# A nanobody against a Fic family protein: reading the interface one candidate at a time

The target is a Fic family protein from Corynebacterium, possibly one domain of it. The binder is a nanobody of 123 residues. All structures and binding outcomes below are computed predictions; nothing here has been measured.

Target sequence: MLRGLPRDEFVSELAEFWGEINVIHPFREGNTRTQTVYFADLTRHAGYNLEPAAFLDAEVRDAFVAARFHSQDTGDNAKLAEVLNRIVR

Starting nanobody: QVQLQESGGGLVQAGGSLRLSCTTSGLTFSTAYLSWFRQAPGEEREFVGAIFGNGDTADYADSVKGRFTISRDNAKNTFYLQMNSLKTEDTAVYYCAALEFRIDSNYRYFRYWGQGTQVTVSS

Co-folded model of the target and the binder:
């Protein structure tokens, strides 16, 4: 079993998927709650954990919002992956 | 193989209602991001709404919010677009779509489209 690799790949692919959904329906603050519940469930299904409560931390929330705008503006999901890497367990 | 097929399109008078269906096969329906798009002649395809999550959470474009409702029937692998208070501006080809995050495919995601169904709203 390759330690660390499945989680890093999961986080990277999750960021790509989340970025794709934001392209389909561009980010607005009202969309965040419904998306975080969905992605928390998806993450749990994959064997990891993403608590929606993580976004109650202002630093995490602000970094996440900035990362989503960056993804929408540039198509680069690296910042989104960075935030998710901090909070996916 | 994943397939999506729309049905229920047609001609309807302004102020009327119409329900579209999208029957799916070959995907994990309960965890897919299921959406509707539309494309009017000479315009780009635009997002209409989506349903996702175990709680049947839906999100809508501002232009249809309050008039359109998305629902799903997991037993039939089918999701719906109920369109009420239709306007001539709603005239378009309507497409259903699915995004599926495949855990068994090394966490890759795939996008699938239906063939489209015409909705025409006459004044």
């Amino acid at each position: 079993m390759l330690r660390g690799l499945p989680r890093d790949e999961f986080v990277s692919e999750l960021a790509e998927f989340w970025g794709e959904i934001n392209v389909i329906h561009p980010f607005r603050e009202g969309n965040t709650r419904t998306q975080t519940v969905y992605f928390a469930d998806l993450t749990r299904h994959a064997g990891y954990n993403l608590e929606p409560a993580a976004f109650l931390d202002a630093e995490v929330r602000d970094a996440f919002v900035a990362a989503r705008f960056h993804s929408q503006d540039t198509g680069d999901n690296a910042k989104l992956a960075e935030v998710l890497n901090r909070i996916v367990r | 193989q994943v397939q999506l097929q729309e049905s229920g399109g047609g001609l309807v008078q302004a102020g009327g209602s119409l329900r579209l269906s999208c029957t799916t096969s070959g995907l994990t329906f309960s965890t897919a991001y299921l959406s509707w798009f539309r494309q009017a002649p000479g315009e780009e395809r635009e997002f209409v709404g989506a349903i996702f999550g175990n709680g049947d959470t839906a999100d809508y474009a501002d232009s249809v919010k309050g008039r359109f409702t998305i629902s799903r029937d997991n037993a039939k692998n089918t999701f719906y677009l109920q369109m009420n208070s239709l306007k001539t501006e709603d005239t378009a080809v309507y497409y259903c779509a699915a995004l599926e995050f495949r855990i068994d495919s090394n966490y890759r995601y795939f996008r699938y489209w239906g063939q489209g169904t015409q909705v025409t709203v006459s004044s």

The nanobody sits across several target helices. In CDR3, Leu99, Phe101 and Tyr109 line a greasy patch around the target's Phe17, with Phe10, Leu14, Ile24 and Leu42 nearby. Tyr107 touches Phe10 and Glu13, Ile103 reaches His45 and Ala46, and Arg111 pairs with the acidic Glu20. From CDR2, Phe52 covers the target's Thr34, Gln35 and Tyr38, while Asp59 hydrogen-bonds to His25. In CDR1, Tyr33 touches Ile21 and the backbone of Thr31 hydrogen-bonds to Tyr38. Framework residue Asp62 forms a salt bridge with the target's Arg28, although Lys65 brings a like charge close to that same arginine. This design is the first template, the design each candidate is built on and compared with.

## The end of CDR3 and the edge of CDR1

What happens when two CDR3 residues facing acidic helix positions become purely hydrophobic, through Tyr107→Leu and Arg111→Phe?

The candidate scores below the template, which stays. Tyr107 had touched the target's Phe10 and Glu13, and Arg111 had held a salt bridge with Glu20. The new side chains are not placed reliably enough to list their contacts. Phenylalanine has no charge to offer Glu20, which probably contributes, but the pair cannot be split into separate effects.

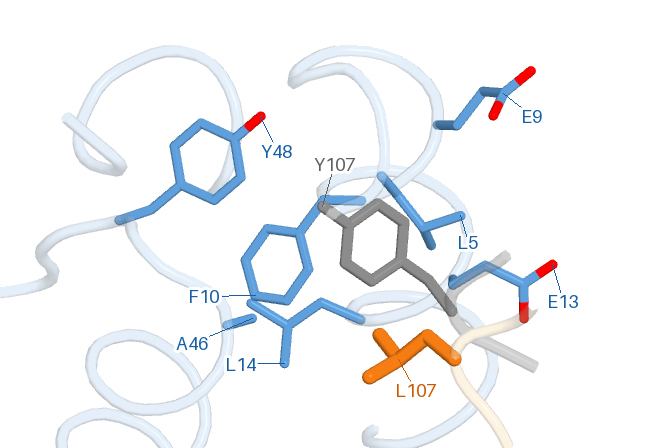
Tyr107→Leu, with the old side chain in gray, the new one in orange and target residues including Phe10, Glu13 and Ala46 in blue. The close-ups each come from a single predicted structure, whose polar contacts are dashed; some don't hold up in repeat predictions, and the text doesn't count them.

CDR1 offers a simpler test. Does the larger, aromatic side chain of Thr31→His change the predicted binding?

Hardly at all: the candidate ranks level with the template and is not carried forward. The backbone hydrogen bond from position 31 to the target's Tyr38 survives the swap, and the histidine ring adds a contact with the target's His45. Lys65 also no longer sits close to Arg28. These look like small gains, yet they bring no clear predicted benefit in this setting.

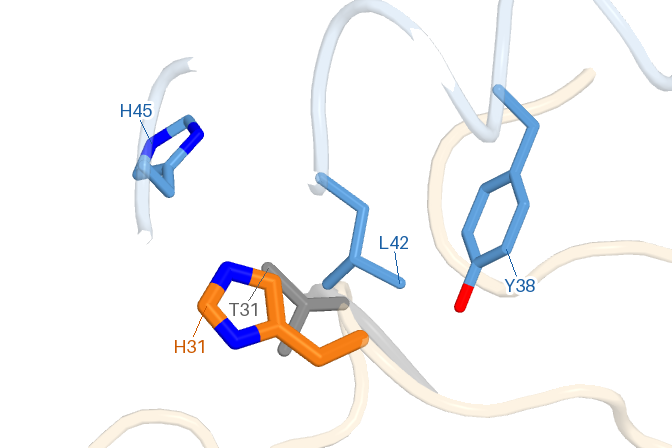
Thr31→His beside the target's Tyr38, Leu42 and His45.

Back in CDR3, suppose Tyr107→Leu comes with a different partner, Arg108→Asn. Is the loop better off?

This one is expected to hurt badly, so the template is unchanged. Tyr107 again gives up its contacts with Phe10 and Glu13, while Arg108 had only a marginal contact with the target's Glu13. Neither replacement is placed with confidence. Leucine lacks tyrosine's ring and hydroxyl, which may matter at a site that is part greasy and part acidic, but the loss belongs to the pair.

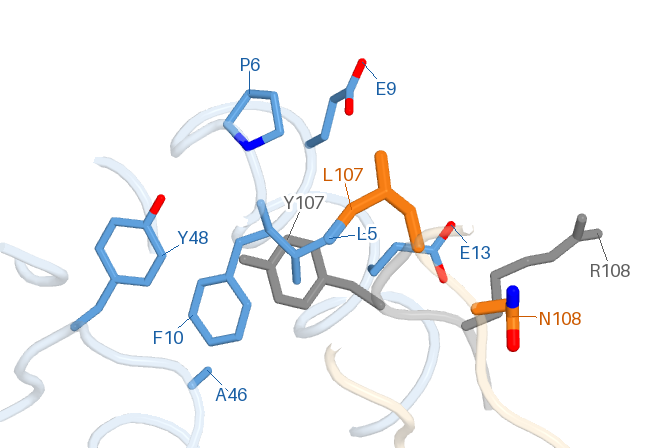
Tyr107→Leu and Arg108→Asn near the target's Phe10, Glu13 and Ala46.

## Position 103, beside Leu42, His45 and Ala46

Ile103 rests against the target's His45 and Ala46. What does Ile103→Tyr do there?

The modelled interaction gets stronger, and Tyr103 enters the template. The new side chain keeps both old neighbors, adds contact with the target's Leu42 and hydrogen-bonds to that residue's backbone. Elsewhere, Tyr107 gains contact with Glu9. Since this is a single mutation, the improvement can be assigned to it. Tyrosine probably suits the spot because it is both large and able to hydrogen-bond.

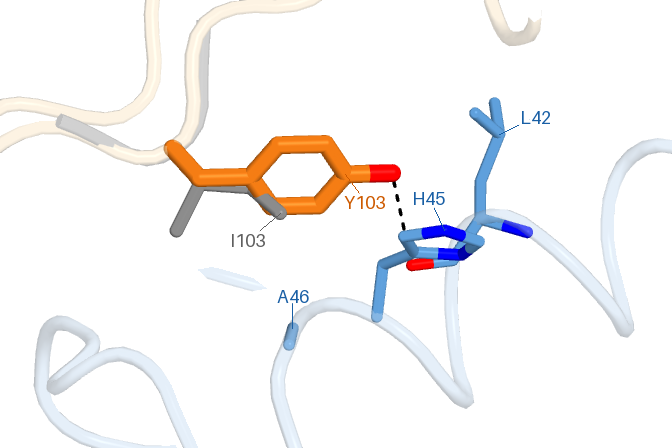
Ile103→Tyr against the target's Leu42, His45 and Ala46.

Could a smaller hydrophobic residue serve at 103 while position 107 changes too? The next candidate combines Tyr103→Leu with Tyr107→Pro.

It scores below the template, and both tyrosines stay. Leu103 loses the hydrogen bond to Leu42's backbone and all contact with Leu42, His45 and Ala46, touching the target's Leu2 instead. Pro107 makes no lasting contact where Tyr107 had met Glu9, Phe10 and Glu13, and Phe101 lets go of Leu14. Two aromatic residues vanish at once, a likely cause of the drop, though their shares are unknown.

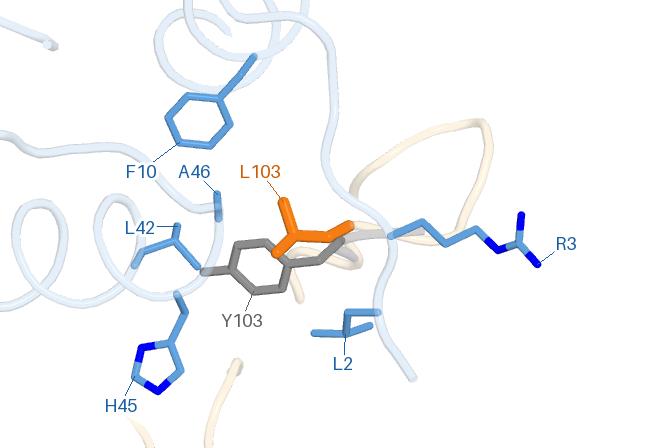
Tyr103→Leu, drawn with target residues including Leu2, Leu42, His45 and Ala46.

## CDR1 and CDR2 along Tyr38

Thr31→His returns, now on a template that carries Tyr103 and together with Gly55→Leu in CDR2. Does the combination behave differently from the histidine alone?

It is expected to help, and both mutations join the template. His31 keeps its backbone hydrogen bond to Tyr38 and touches the target's Leu42 and His45. Position 55, which had no steady contact as glycine, now reaches Thr34 and Tyr38 as leucine. Ala32 gains a backbone hydrogen bond to Tyr38, Tyr33 meets Ile24, and Phe52 meets Ile21. A plausible reason is the extra hydrophobic surface of Leu55, but it was not tested without His31.

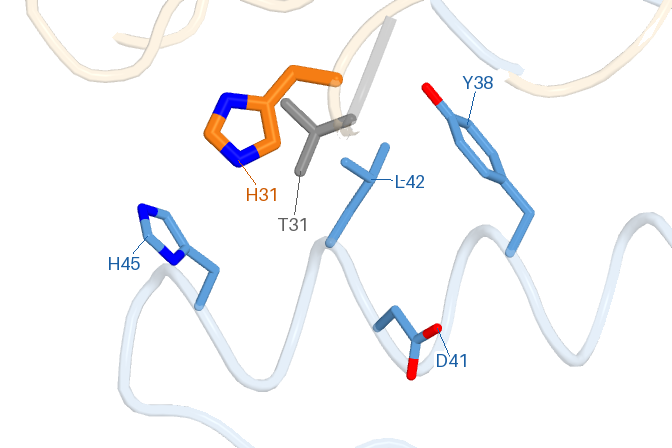
Thr31→His in the Tyr103 background, with the target's Tyr38, Leu42 and His45.

Phe52 lies next to this region, over the target's Ile21, Thr34, Gln35 and Tyr38. Is its aromatic ring needed, or will Phe52→Leu do?

The candidate falls far below the template, so Phe52 stays. Leu52 holds on to Thr34 and Tyr38 but loses Ile21 and Gln35. Ala32's hydrogen bond to Tyr38 and Phe101's contact with Leu42 go as well. New contacts from Leu55 to Val37 and from Asn106 to Leu5, plus a hydrogen bond from Asp59 to Asn31, do not make up for this. Leucine is smaller and has no ring, which probably leaves the patch less well covered.

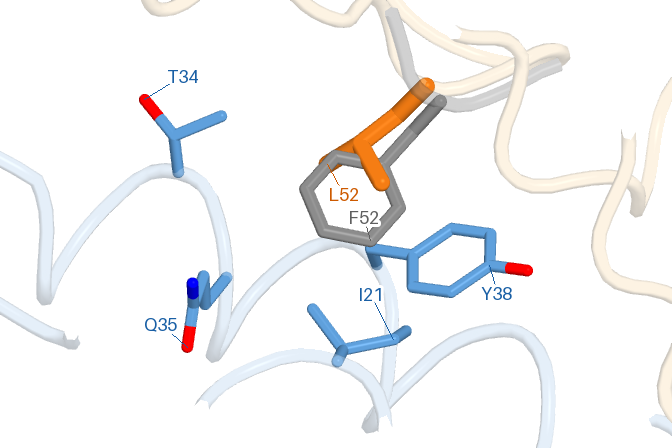
Phe52→Leu over the target's Ile21, Thr34, Gln35 and Tyr38.

Can added charge pay for a lost aromatic? Here Asn54→Arg faces the target's Asp41, while Tyr103→Ser shrinks the CDR3 contact.

The modelled interaction gets much weaker, and neither mutation is kept. Arg54 does form a salt bridge with Asp41, replacing asparagine's hydrogen bond, and Arg108 forms another with Glu13. But Ser103 has no steady contact, so Leu42, His45 and Ala46 lose their tyrosine. Contacts made by His31, Ala32 and Tyr107 thin out too. Serine is probably too small for this site, though the arginine's own effect stays hidden.

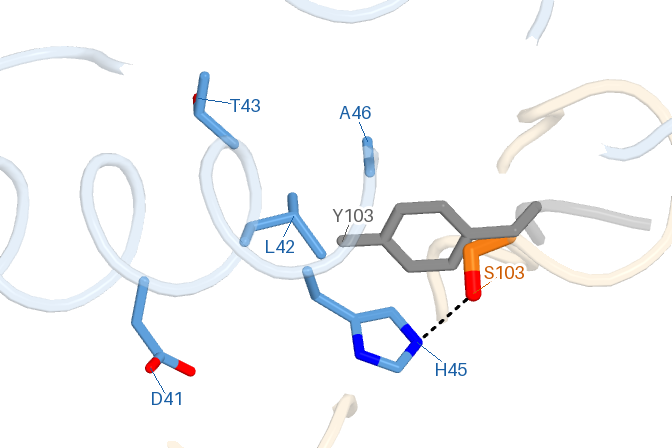
Tyr103→Ser near the target's Asp41, Leu42, His45 and Ala46.

## From the edge at His25 to the patch around Phe17

Asp59 in CDR2 now only touches the target's His25, and Asn106 in CDR3 lies at the margin near Glu9 and Glu13. What if both are trimmed, by Asp59→Ser and Asn106→Gly?

The pair scores above the template and is carried forward. Neither new residue has a steady target contact of its own. The changes appear at neighboring residues: Tyr109 gains a backbone hydrogen bond to Glu13 and touches it, and Tyr107 reaches Ala46, while Leu99 loses Ile24. Glycine's flexibility may let CDR3 settle differently, but the two mutations were never separated.

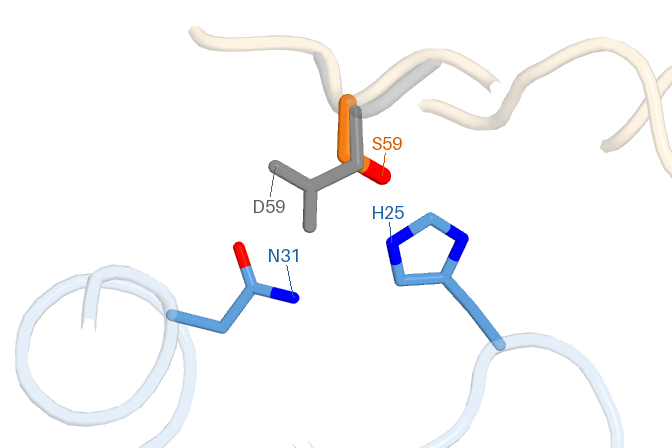
Asp59→Ser beside the target's His25 and Asn31.

Leu99 meets the target's Phe17 and Glu20 in the greasy center. How does it tolerate a smaller, more polar side chain, Leu99→Thr?

Poorly: the candidate ranks far below the template, and Leu99 remains. Thr99 still touches Phe17 but loses Glu20. His31 drops Leu42, Ala32 drops its hydrogen bond to Tyr38, and Phe101 drops Leu14. Threonine offers less hydrophobic surface, a likely handicap beside Phe17.

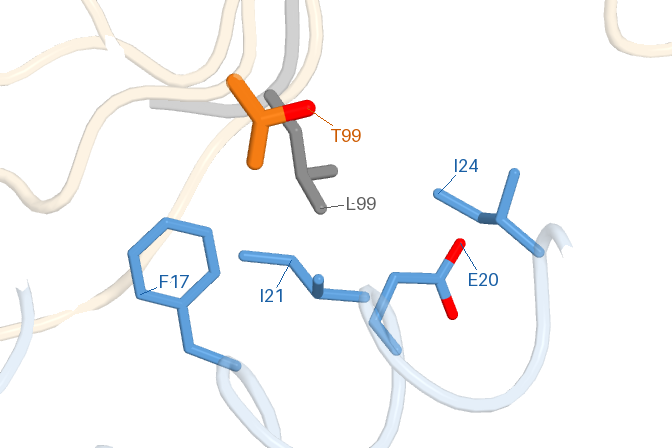
Leu99→Thr near the target's Phe17, Glu20, Ile21 and Ile24.

Tyr33, in CDR1, touches the target's Ile21 and Ile24. What does Tyr33→Asp do there, combined with Tyr103→Leu?

The pair is expected to hurt severely, and the template does not change. Neither new side chain has a reliable placement. An aspartate facing two isoleucines puts charge where the target is greasy, and Leu103 cannot make tyrosine's side-chain hydrogen bond to Leu42's backbone. Both are plausible costs, and nothing here weighs one against the other.

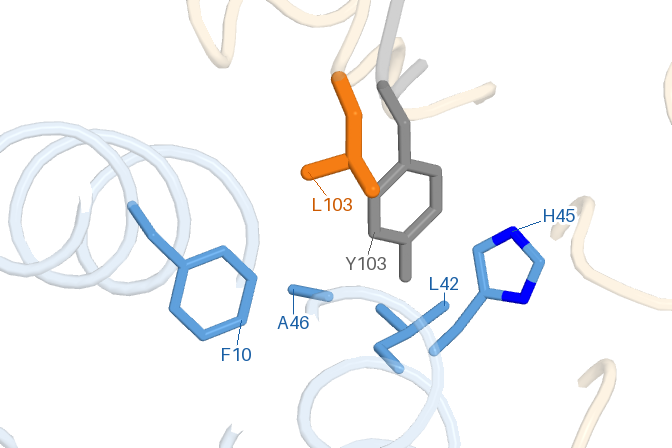
Tyr103→Leu laid onto the earlier design's pose, with the target's Phe10, Leu42, His45 and Ala46.

If position 99 calls for a hydrophobic residue, is any of similar size enough? Leu99→Ile keeps the atoms and moves the branch.

The answer is no, by a wide margin, and leucine stays. Ile99 touches Phe17 and Ile24 but no longer Glu20. That is little change on paper, so the contacts do not fully explain so large a predicted loss. The side chain's shape, and not only its greasiness, seems to matter.

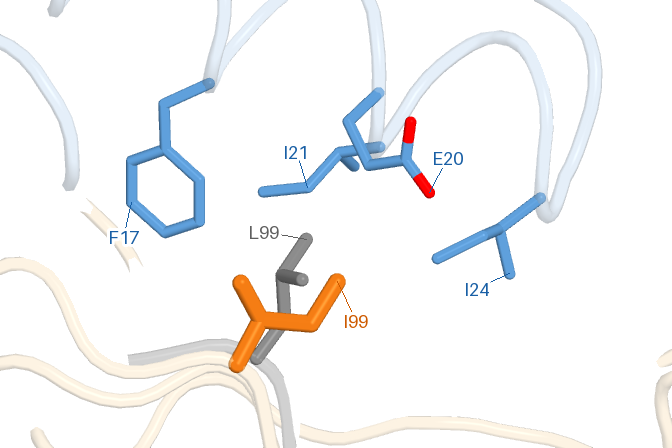
Leu99→Ile near the target's Phe17, Glu20, Ile21 and Ile24.

What if the side chain at 99 is cut down to Leu99→Ala, while Tyr109→Phe removes a hydroxyl next door?

This candidate also lands far below the template and is dropped. Ala99 keeps only Phe17. Phe109 keeps Phe17 and Glu20 but loses Glu13 and Glu16, along with the backbone hydrogen bond to Glu13. Tyr107 gains Leu5 and a hydrogen bond to Ala46's backbone, while His31, Ala32 and Asn54 lose contacts near Tyr38 and Leu42. Alanine is probably too small to fill leucine's place; what the missing hydroxyl costs cannot be told apart.

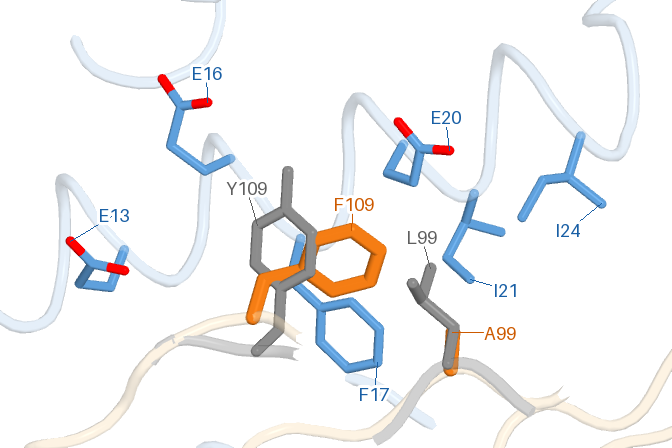
Tyr109→Phe and Leu99→Ala near the target's Glu13, Glu16, Phe17 and Glu20.

## Returning to positions 52, 107, 103 and 31

Tyr107 now touches the target's Glu9, Phe10, Glu13 and Ala46. With two glutamates so close, does Tyr107→Arg work when paired with Phe52→Leu?

The modelled interaction gets far weaker, and the template holds. No dependable contacts can be read for either new residue. Phe52→Leu was already very costly by itself, so it probably accounts for part of the loss. Whether Arg107 helps or harms remains open.

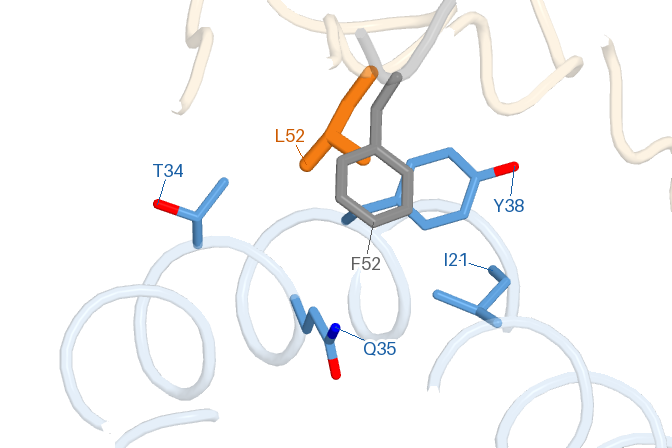
Phe52→Leu over the target's Ile21, Thr34, Gln35 and Tyr38.

Position 103 can also be tested with a charge and no accompanying change. What does Tyr103→Asp do?

It is expected to hurt greatly, and Tyr103 stays. The template's tyrosine touches Leu42, His45 and Ala46 and hydrogen-bonds to Leu42's backbone; the aspartate is not confidently placed at all. A small charged group is probably a poor substitute for a large aromatic one beside Leu42 and Ala46.

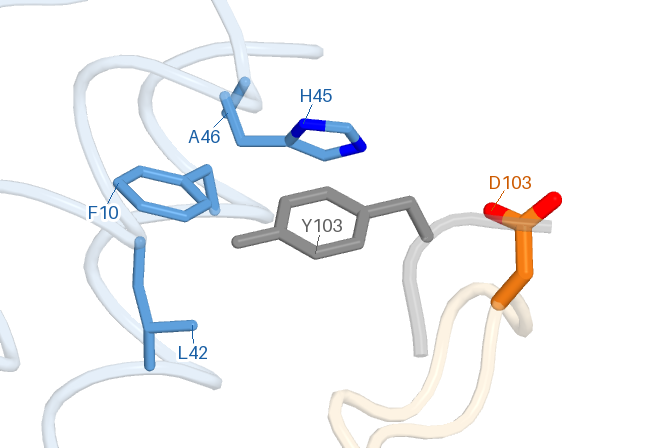
Tyr103→Asp laid onto the earlier design's pose, with the target's Phe10, Leu42, His45 and Ala46.

His31 arrived together with Leu55, so its own worth is unclear. Does His31→Leu match it?

It scores below the template, and the histidine is retained. Leu31 keeps the same listed contacts: the backbone hydrogen bond to Tyr38 and the touches on Leu42 and His45. Around it, Ala32 loses its hydrogen bond, Asn54 loses Tyr38 and Tyr107 loses Ala46, while Leu55, Ser59 and Leu99 each gain something. This mixed picture does not settle why histidine is preferred.

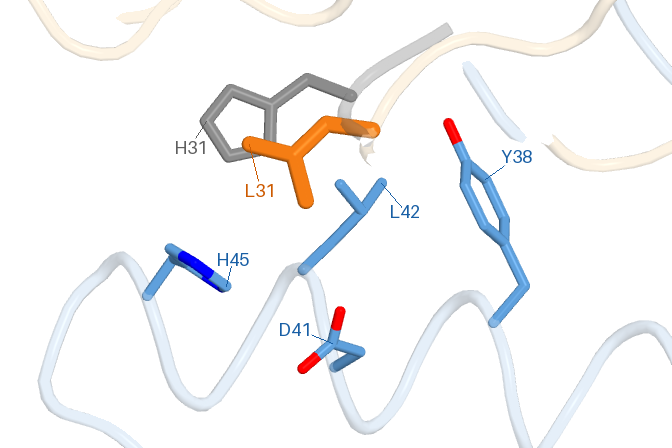
His31→Leu beside the target's Tyr38, Asp41, Leu42 and His45.

## The finished interface

The best design overall is therefore the template carrying Thr31→His, Gly55→Leu, Asp59→Ser, Ile103→Tyr and Asn106→Gly. It is predicted to bind far better than the starting nanobody, with moderate confidence in the modelled interface.

Final nanobody: QVQLQESGGGLVQAGGSLRLSCTTSGLTFSHAYLSWFRQAPGEEREFVGAIFGNLDTASYADSVKGRFTISRDNAKNTFYLQMNSLKTEDTAVYYCAALEFRYDSGYRYFRYWGQGTQVTVSS

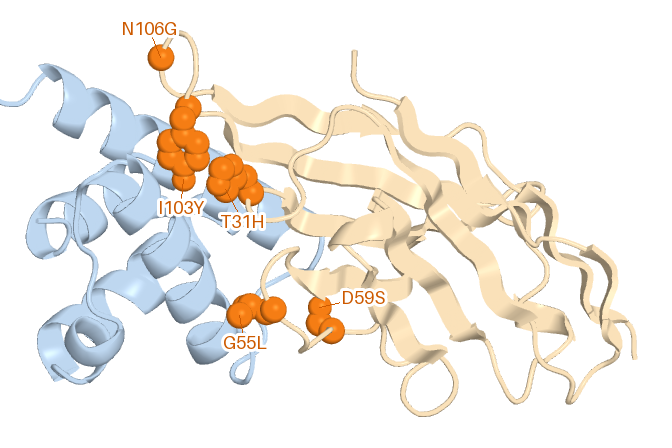
The whole final complex, with the target in pale blue, the binder in pale orange and the side chains that differ from the start as orange spheres.

## What this target wants from a binder

The predictions favor a broad, mostly hydrophobic and aromatic surface with polar contacts around it. At position 99, facing the target's Phe17, they favor leucine specifically: threonine and isoleucine each fall far short alone, as does alanine alongside a second mutation. At 52, over Ile21, Thr34, Gln35 and Tyr38, phenylalanine is strongly preferred to leucine.

Position 103 calls for a large aromatic side chain that can also hydrogen-bond, to meet Leu42, His45 and Ala46. Tyrosine improves on isoleucine and aspartate is very poor, both as single mutations; leucine and serine also lose, but only in combinations. Tyrosine at 107 looks worth keeping near Glu9, Phe10 and Glu13, with less certainty, because every replacement came with another change. The same caution covers Tyr33, Tyr109 and Arg111, whose charge suits Glu20.

Near Tyr38, histidine at 31 is preferred to leucine in the final setting, though it gave no clear gain over threonine in the starting one. Leucine at 55 is promising but was never tested alone, and the benefit of Ser59 and Gly106 can only be credited to the pair. Phe101 and Asp62, which meet the greasy patch and Arg28, were never varied, so their importance is inferred from contacts alone.

What to avoid, on these predictions, is shrinking or charging the side chains that cover the greasy patches, or counting on a new salt bridge at the rim to repay a lost aromatic contact.